# A nanobody against a bacterial PIN domain-containing protein

The target is a bacterial PIN domain-containing protein: MYIDTSCLFAFYIYETNSNHVDELINKSPDVFISRLTLIEMLSSLKKRARMNEISNSSVKKIYALFKDHISIGIFQVLDLDSLVFSNAEILLSSTSTPLRTLDALHLAVASENNLKIFTFDKTLIKAAKELQIGTLD

The starting nanobody is: QVQLVESGGGLVQAGGSLRLSCAASGSTISDYNMGWYRQAPGKQRDFLAVITSGGRTYYADSVKGRFTISRDNAKNTAYLQMNSLKVEDTAVYYCAAYRVGLGLVIYWGQGTQVTVSS

In silico complex, binder last:
């Protein structure tokens, strides 16, 4: 399965869905993210620190653990190639759902790799269903 | 509130084996992911292995096939079986425990020295 940054964030920072994310990751044989996800994760952590919700020290610790988890294969990182960008253009052109640029790239990565997407983003779920990209609950 | 104590380190010849233990107290480890790290002098800490609360195992490429992580929740203990040891495996080995989604508090042991002689 392919997970987006909203799910990944809940794996490290407690929120309502954290237990569901933990269970899903432990049951799934292979969990995929992309190079885009690495940047979004760091951006989200730094945003929380700018809002004084976590410390700058916590940003470093959480991001280091995330990189550790990648290094041993808990998360498998997919690259974004030219086909992913071309597919993202097609997906944006084909949907009536208001997708952001980054969301279209996530859908394109999942679609190109034949992966179901797991996300808490309702707009992304709606677009995935409209575009016949598999989703998980 | 989890306290971790590593044991089983020592001096071993290259090609030998050691089994490290990580005994936990203060809480049961059944809900924790248990990991092993090592740090050689002058180097950054390396992440070696994790066993999840659900029992799934993951390994760094440098130790795959030589090291095996395990847990015994009844004994509140995690293990690292180290086979085919190399001089490059010489380091202080640390056990770590953490739960997903709870502010990501990582508990660390004090470490145990492993020295591999040629």
């Amino acid at each position: 399965m392919y997970i987006d940054t909203s799910c990944l964030f809940a794996f490290y920072i407690y929120e309502t869905n954290s237990n569901h994310v933990d269970e899903l990751i432990n049951k799934s044989p292979d969990v995929f993210i992309s190079r885009l996800t690495l940047i979004e994760m760091l951006s989200s952590l730094k945003k929380r620190a700018r809002m004084n919700e976590i410390s700058n020290s916590s940003v470093k610790k959480i991001y280091a653990l995330f990189k550790d988890h990648i290094s041993i294969g808990i998360f498998q990182v997919l690259d974004l190639d030219s086909l992913v960008f071309s597919n993202a253009e097609i997906l944006l052109s084909s949907t009536s759902t208001p997708l952001r640029t980054l969301d279209a790239l996530h859908l394109a990565v999942a679609s190109e790799n034949n992966l179901k997407i797991f996300t808490f983003d309702k707009t992304l779920i709606k677009a995935a269903k409209e575009l016949q990209i598999g989703t998980l609950d | 509130q989890v306290q971790l104590v590593e044991s089983g380190g020592g001096l071993v010849q290259a090609g030998g084996s050691l089994r490290l233990s990580c005994a936990a107290s203060g809480s049961t480890i059944s809900d924790y992911n248990m990991g092993w790290y090592r740090q050689a002098p002058g180097k950054q800490r390396d992440f070696l292995a994790v066993i999840t609360s659900g029992g799934r195992t993951y390994y760094a490429d440098s130790v795959k096939g030589r090291f095996t992580i395990s847990r015994d929740n009844a004994k509140n203990t995690a293990y690292l079986q180290m086979n085919s040891l190399k001089v490059e495996d010489t380091a202080v080995y640390y056990c770590a425990a953490y739960r997903v989604g709870l502010g990501l508090v990582i508990y660390w042991g004090q470490g145990t020295q492993v020295t591999v002689s040629s």

All structures and binding effects described here come from computation, and none has been measured.

## The CDR3 loop

The first variant swaps the binder's tyrosine 98 (numbered sequentially along the chain) to serine, and the modelled interaction gets much weaker. In the starting design, which serves as the parent, Tyr98 rests against target Leu65 and His69 and hydrogen-bonds to His69. The variant cannot be placed reliably on the target, probably because serine is too short to supply those contacts.

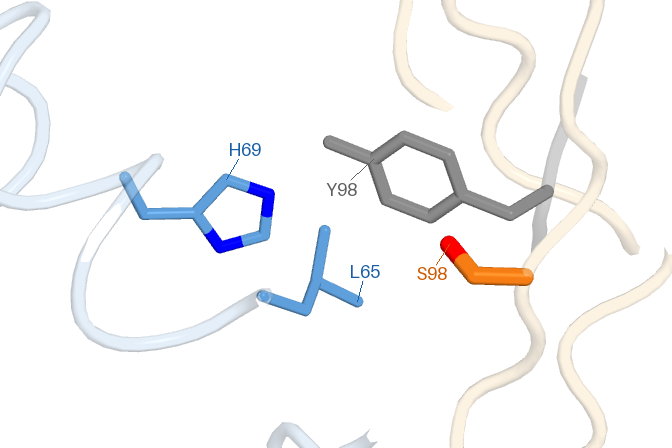
Tyrosine 98 to serine, with the old side chain gray, the new one orange, and target Leu65 and His69 blue. These views use one predicted model apiece and draw its polar contacts as dashes; a bond that most other predictions lack is treated as absent in the text.

Swapping valine 100 to phenylalanine weakens the modelled interaction. Val100 fits against target Phe11 and Asp22, whereas the variant has no dependable binding geometry. The ring may be too bulky for this spot.

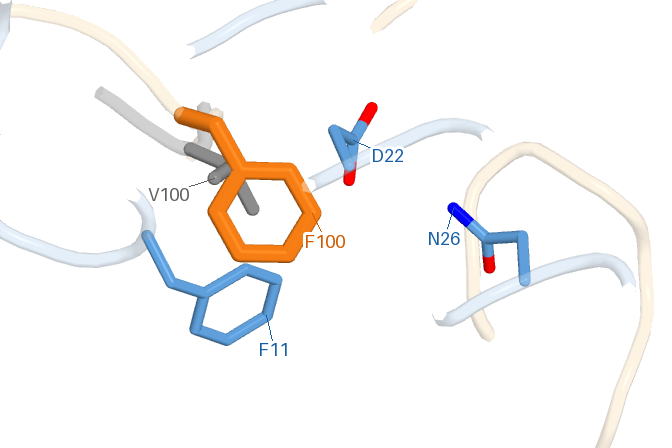
Valine 100 to phenylalanine, overlaid on the parent's pose, with target Phe11, Asp22 and Asn26.

With leucine 102 changed to isoleucine, the modelled interaction is weaker. Leu102 only grazes target Tyr14, yet the variant's placement becomes uncertain. So faint a contact does not explain the loss.

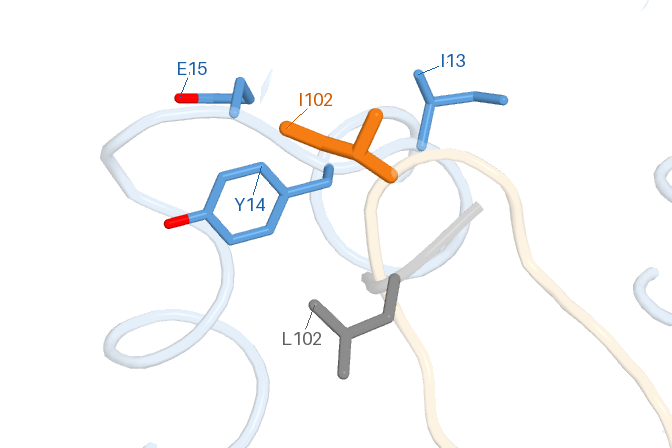
Leucine 102 to isoleucine, overlaid on the parent's pose, with target Ile13, Tyr14 and Glu15.

## Around the rim

Changing tyrosine 59 to leucine in CDR2 leaves the modelled interaction about the same. Either side chain merely brushes target Ile72, which suggests little is at stake here. The parent keeps its tyrosine.

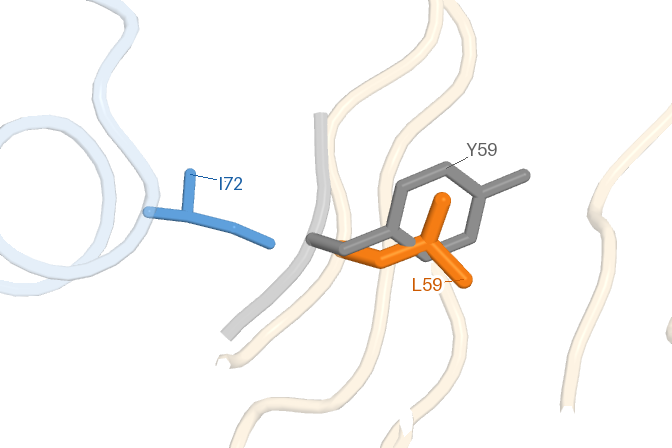
Tyrosine 59 to leucine beside target Ile72.

Isoleucine 106 to valine, in CDR3, makes the modelled interaction much weaker. Ile106 makes only glancing contact with target Leu65, but the variant finds no convincing pose. The contacts do not account for so large an effect from one carbon.

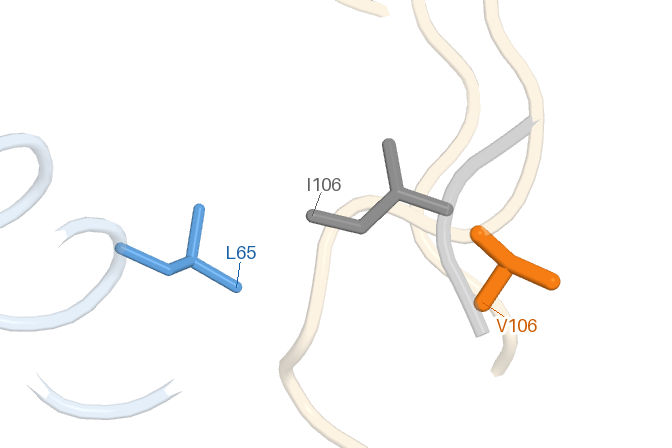
Isoleucine 106 to valine, overlaid on the parent's pose, with target Leu65.

When CDR2's glycine 54 is swapped to lysine, the modelled interaction gets stronger. Glycine hardly reaches target Asn26, whereas lysine lies against it and forms a salt bridge with target Asp22. The binder's Arg56 also gains a hydrogen bond to the backbone of target Ile25. A long, positive side chain appears to suit this acidic stretch of helix, and the variant becomes the parent.

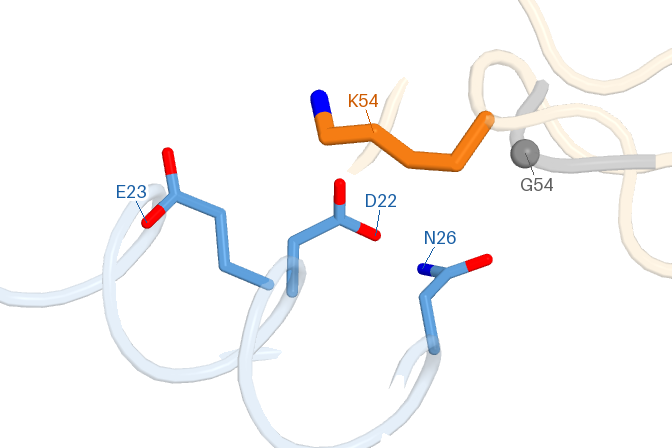
Glycine 54 to lysine with target Asp22, Glu23 and Asn26.

Leucine 102 to histidine strengthens the modelled interaction. In the parent, leucine skims target Tyr12 and Tyr14. Histidine settles against Tyr14, and the binder's Leu104 picks up contact with target Ser58. A flat ring plausibly meets the tyrosine better than branched leucine or isoleucine can. This variant, carrying Lys54 and His102, is the new parent.

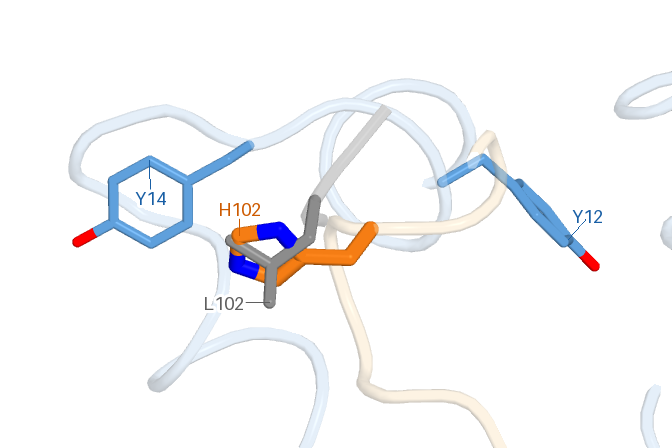
Leucine 102 to histidine with target Tyr12 and Tyr14.

## The target surface from Leu65 to Ile74

Swapping the binder's tyrosine 58 to arginine greatly weakens the modelled interaction. This CDR2 ring lies across target Ile72, Gly73 and Ile74, and with arginine no trustworthy pose emerges. A flexible, charged side chain is probably a poor match for that nonpolar patch.

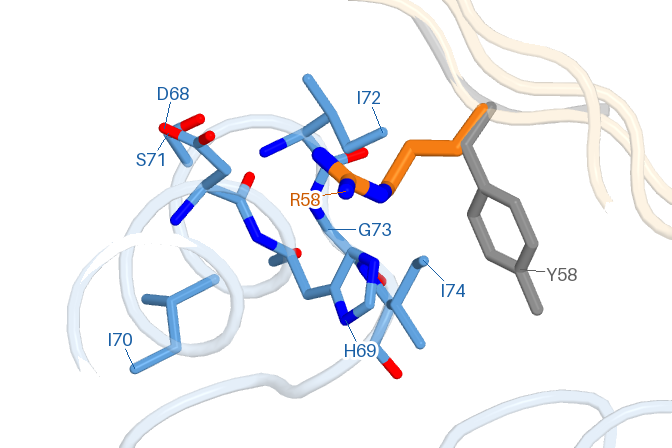
Tyrosine 58 to arginine, overlaid on the parent's pose, with target Asp68 through Ile74.

For tyrosine 58 to glutamine, the modelled interaction is much weaker than the parent's. Glutamine still meets both target isoleucines but misses Gly73, and the binder's Lys54 loses its salt bridge to target Asp22 and its contact with Glu23. New contacts from binder Phe47 to target His69 and from binder Leu104 to target Ile13 apparently do not compensate.

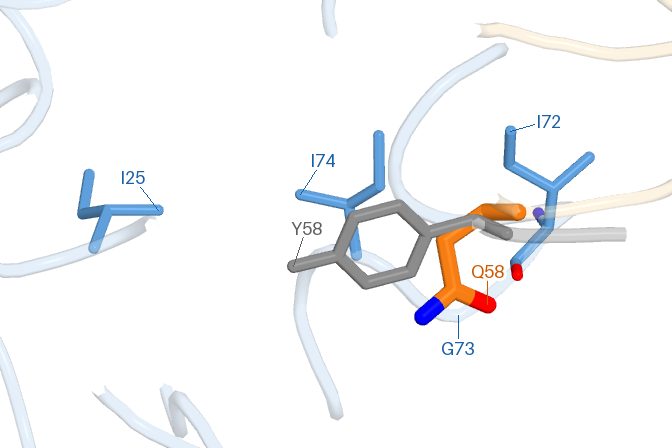
Tyrosine 58 to glutamine with target Ile25, Ile72, Gly73 and Ile74.

Changing tyrosine 98 to phenylalanine sharply weakens the modelled interaction. The ring remains, but the hydroxyl that can hydrogen-bond to target His69 is gone, and the pose becomes uncertain. Together with the serine variant, this suggests that the site needs a hydroxyl held at the full reach of a ring.

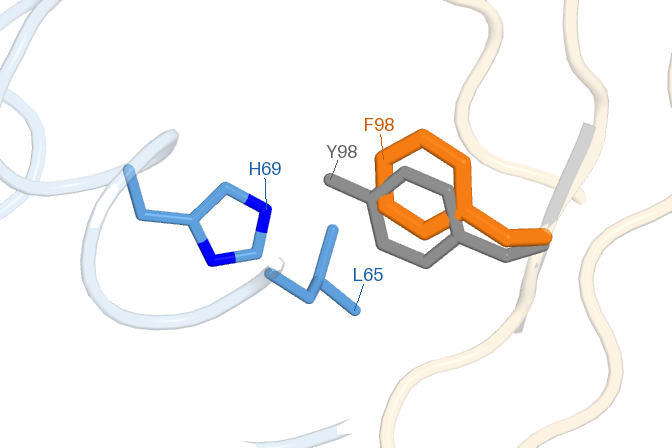
Tyrosine 98 to phenylalanine, overlaid on the parent's pose, with target Leu65 and His69.

Tyrosine 58 to asparagine gives a far weaker modelled interaction. The short amide reaches target Ile72 and Ile74 but not Gly73, and the binder's Arg56 loses a hydrogen bond to the backbone of target Asn26. Asparagine likely covers too little of the patch.

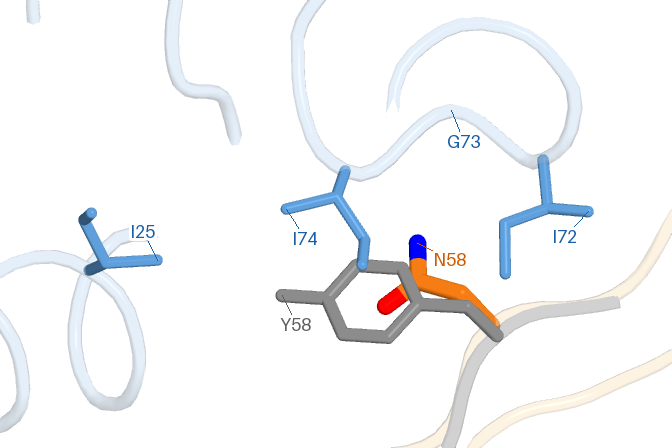
Tyrosine 58 to asparagine with target Ile25, Ile72, Gly73 and Ile74.

With tyrosine 58 swapped to histidine, the modelled interaction gets much weaker. The gains and losses match those of glutamine, including loss of the contact with target Gly73 and of the binder's Lys54 salt bridge. A smaller, more polar ring seems unable to replace tyrosine's broad face.

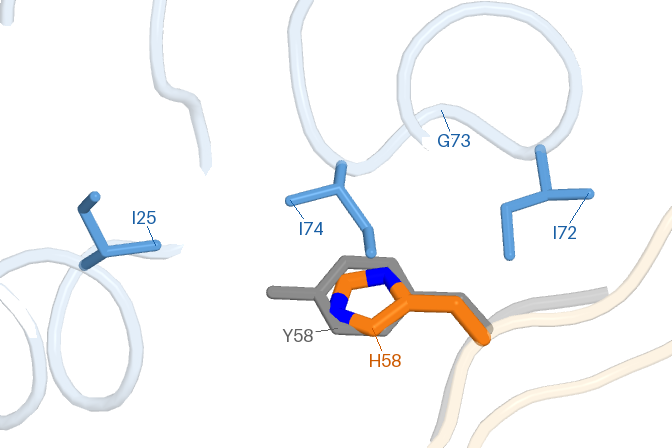
Tyrosine 58 to histidine with target Ile25, Ile72, Gly73 and Ile74.

## The target surface from Phe11 to Pro29

Glycine 103 to tryptophan, in CDR3, leaves the modelled interaction far weaker. Gly103 makes a backbone-to-backbone hydrogen bond with target Tyr12, while tryptophan holds no consistent contact. Binder Leu104 trades target Ser58 for Leu65, and binder Lys54 and Val100 lose touch with target Glu23 and Asp22, respectively. The loop may need glycine's small size to approach closely.

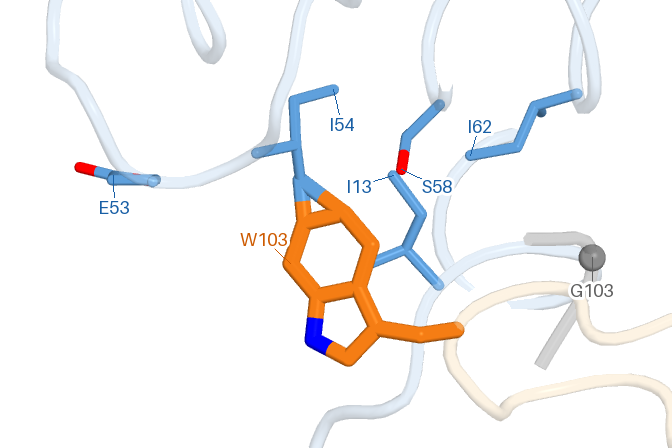
Glycine 103 to tryptophan, with the parent overlaid on the new pose, near target Ile13, Ile54, Ser58 and Ile62.

After a swap of arginine 56 to lysine in CDR2, the modelled interaction is essentially unchanged. Arg56 leans on target Asn26 and hydrogen-bonds to the backbone of Ile25, Asn26, Ser28 and Pro29. Lysine keeps the Asn26 packing and the Ser28 bond, while binder His102 gains a backbone-to-backbone bond with target Tyr12. A long, positive donor may matter more than any individual bond. The parent retains arginine.

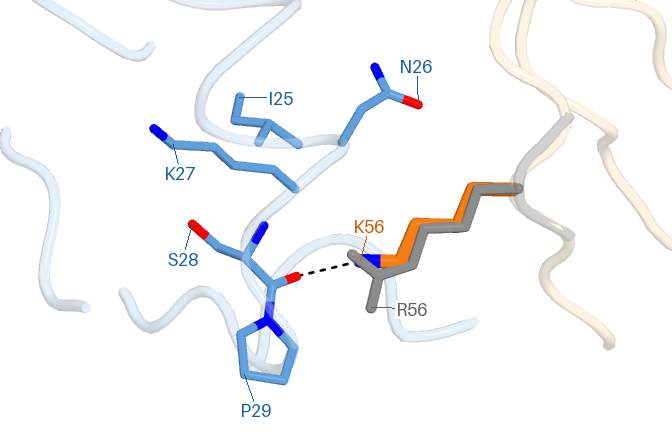
Arginine 56 to lysine with target Ile25 through Pro29.

Swapping glycine 101 to aspartate greatly weakens the modelled interaction. The backbone of Gly101 hydrogen-bonds to that of target Phe11 and Tyr14, but aspartate only brushes Tyr14. The nanobody shifts, and its Thr52 and Lys54 part from target Asn26 and Glu23, respectively. A charged side chain probably disrupts the close backbone pairing.

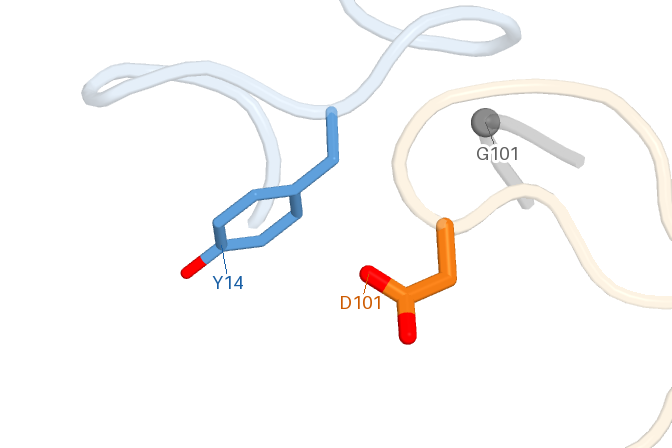
Glycine 101 to aspartate, with the parent overlaid on the new pose, beside target Tyr14.

Threonine 52 to aspartate makes the modelled interaction much weaker. Thr52 both touches and hydrogen-bonds to target Asn26, and the variant has no reliable placement. Aspartate lacks threonine's hydroxyl donor, and its charge may be unwelcome near target Asp22 and Glu23.

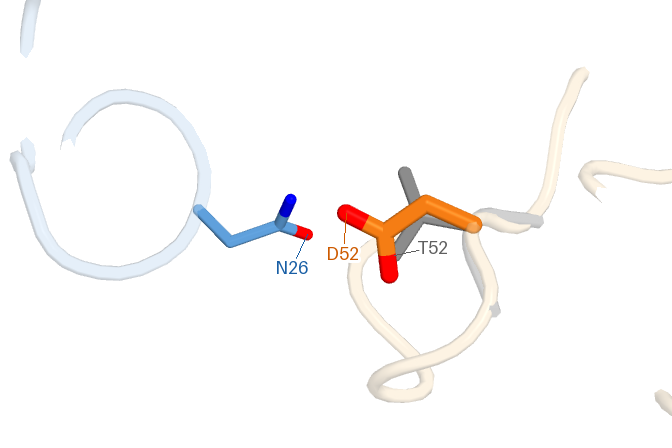
Threonine 52 to aspartate, overlaid on the parent's pose, with target Asn26.

When valine 100 is changed to lysine, the modelled interaction gets far weaker. Valine's fit against target Phe11 and Asp22 gives way to an uncertain pose, so a nearby acid does not guarantee a useful salt bridge. As with phenylalanine, the larger side chain may simply not fit.

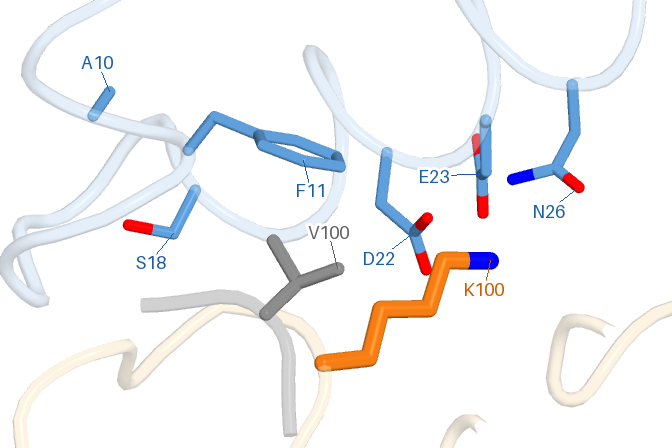
Valine 100 to lysine, overlaid on the parent's pose, with target Phe11, Ser18 and Asp22.

Changing arginine 56 to leucine sharply weakens the modelled interaction. Leucine's side chain cannot donate the hydrogen bonds that arginine gives the target backbone, and the variant cannot be positioned with confidence. Since lysine is tolerated, the site seems to call for a long, positive donor.

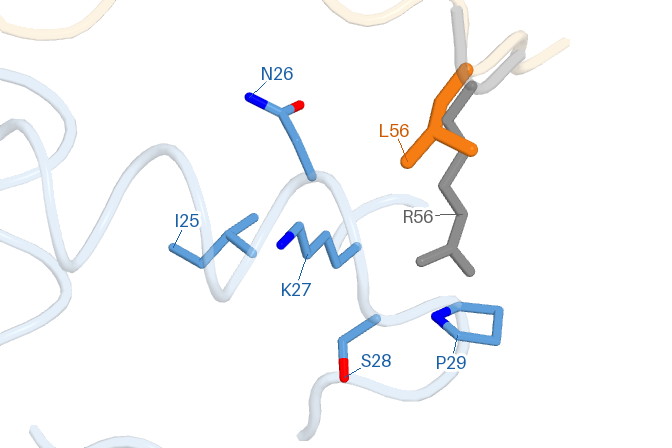
Arginine 56 to leucine with target Ile25 through Pro29.

## The whole interface

The best design carries glycine 54 to lysine and leucine 102 to histidine. Its modelled interaction is much stronger than the starting nanobody's, and its interface is predicted with confidence.

Its sequence is: QVQLVESGGGLVQAGGSLRLSCAASGSTISDYNMGWYRQAPGKQRDFLAVITSKGRTYYADSVKGRFTISRDNAKNTAYLQMNSLKVEDTAVYYCAAYRVGHGLVIYWGQGTQVTVSS

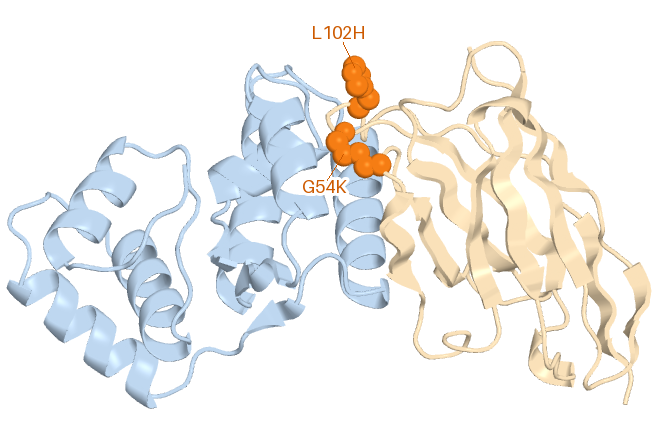
The final complex, with the target pale blue, the binder pale orange, and the changed side chains Lys54 and His102 as orange spheres.

On the target surface from Leu65 to Ile74, the predictions favor tyrosine at binder positions 58 and 98, apparently for its broad ring at 58 and for both ring and hydroxyl at 98. They also prefer isoleucine to valine at 106. Binder Tyr37, Phe47 and Val50 add contacts around target Asp68 and Ile72, though no variant tests them.

Facing target Asp22 through Pro29, the predictions favor polar CDR2 side chains: threonine at 52, lysine at 54, and arginine or lysine at 56. Facing target Phe11 through Tyr14, they favor a close-fitting CDR3, with compact valine at 100, histidine at 102, and glycines at 101 and 103 for backbone pairing.

The swaps they disfavor put bulk at binder position 100 or 103, aspartate at 52 or 101, isoleucine at 102, a nonpolar side chain at 56, or a charged or smaller polar one at 58.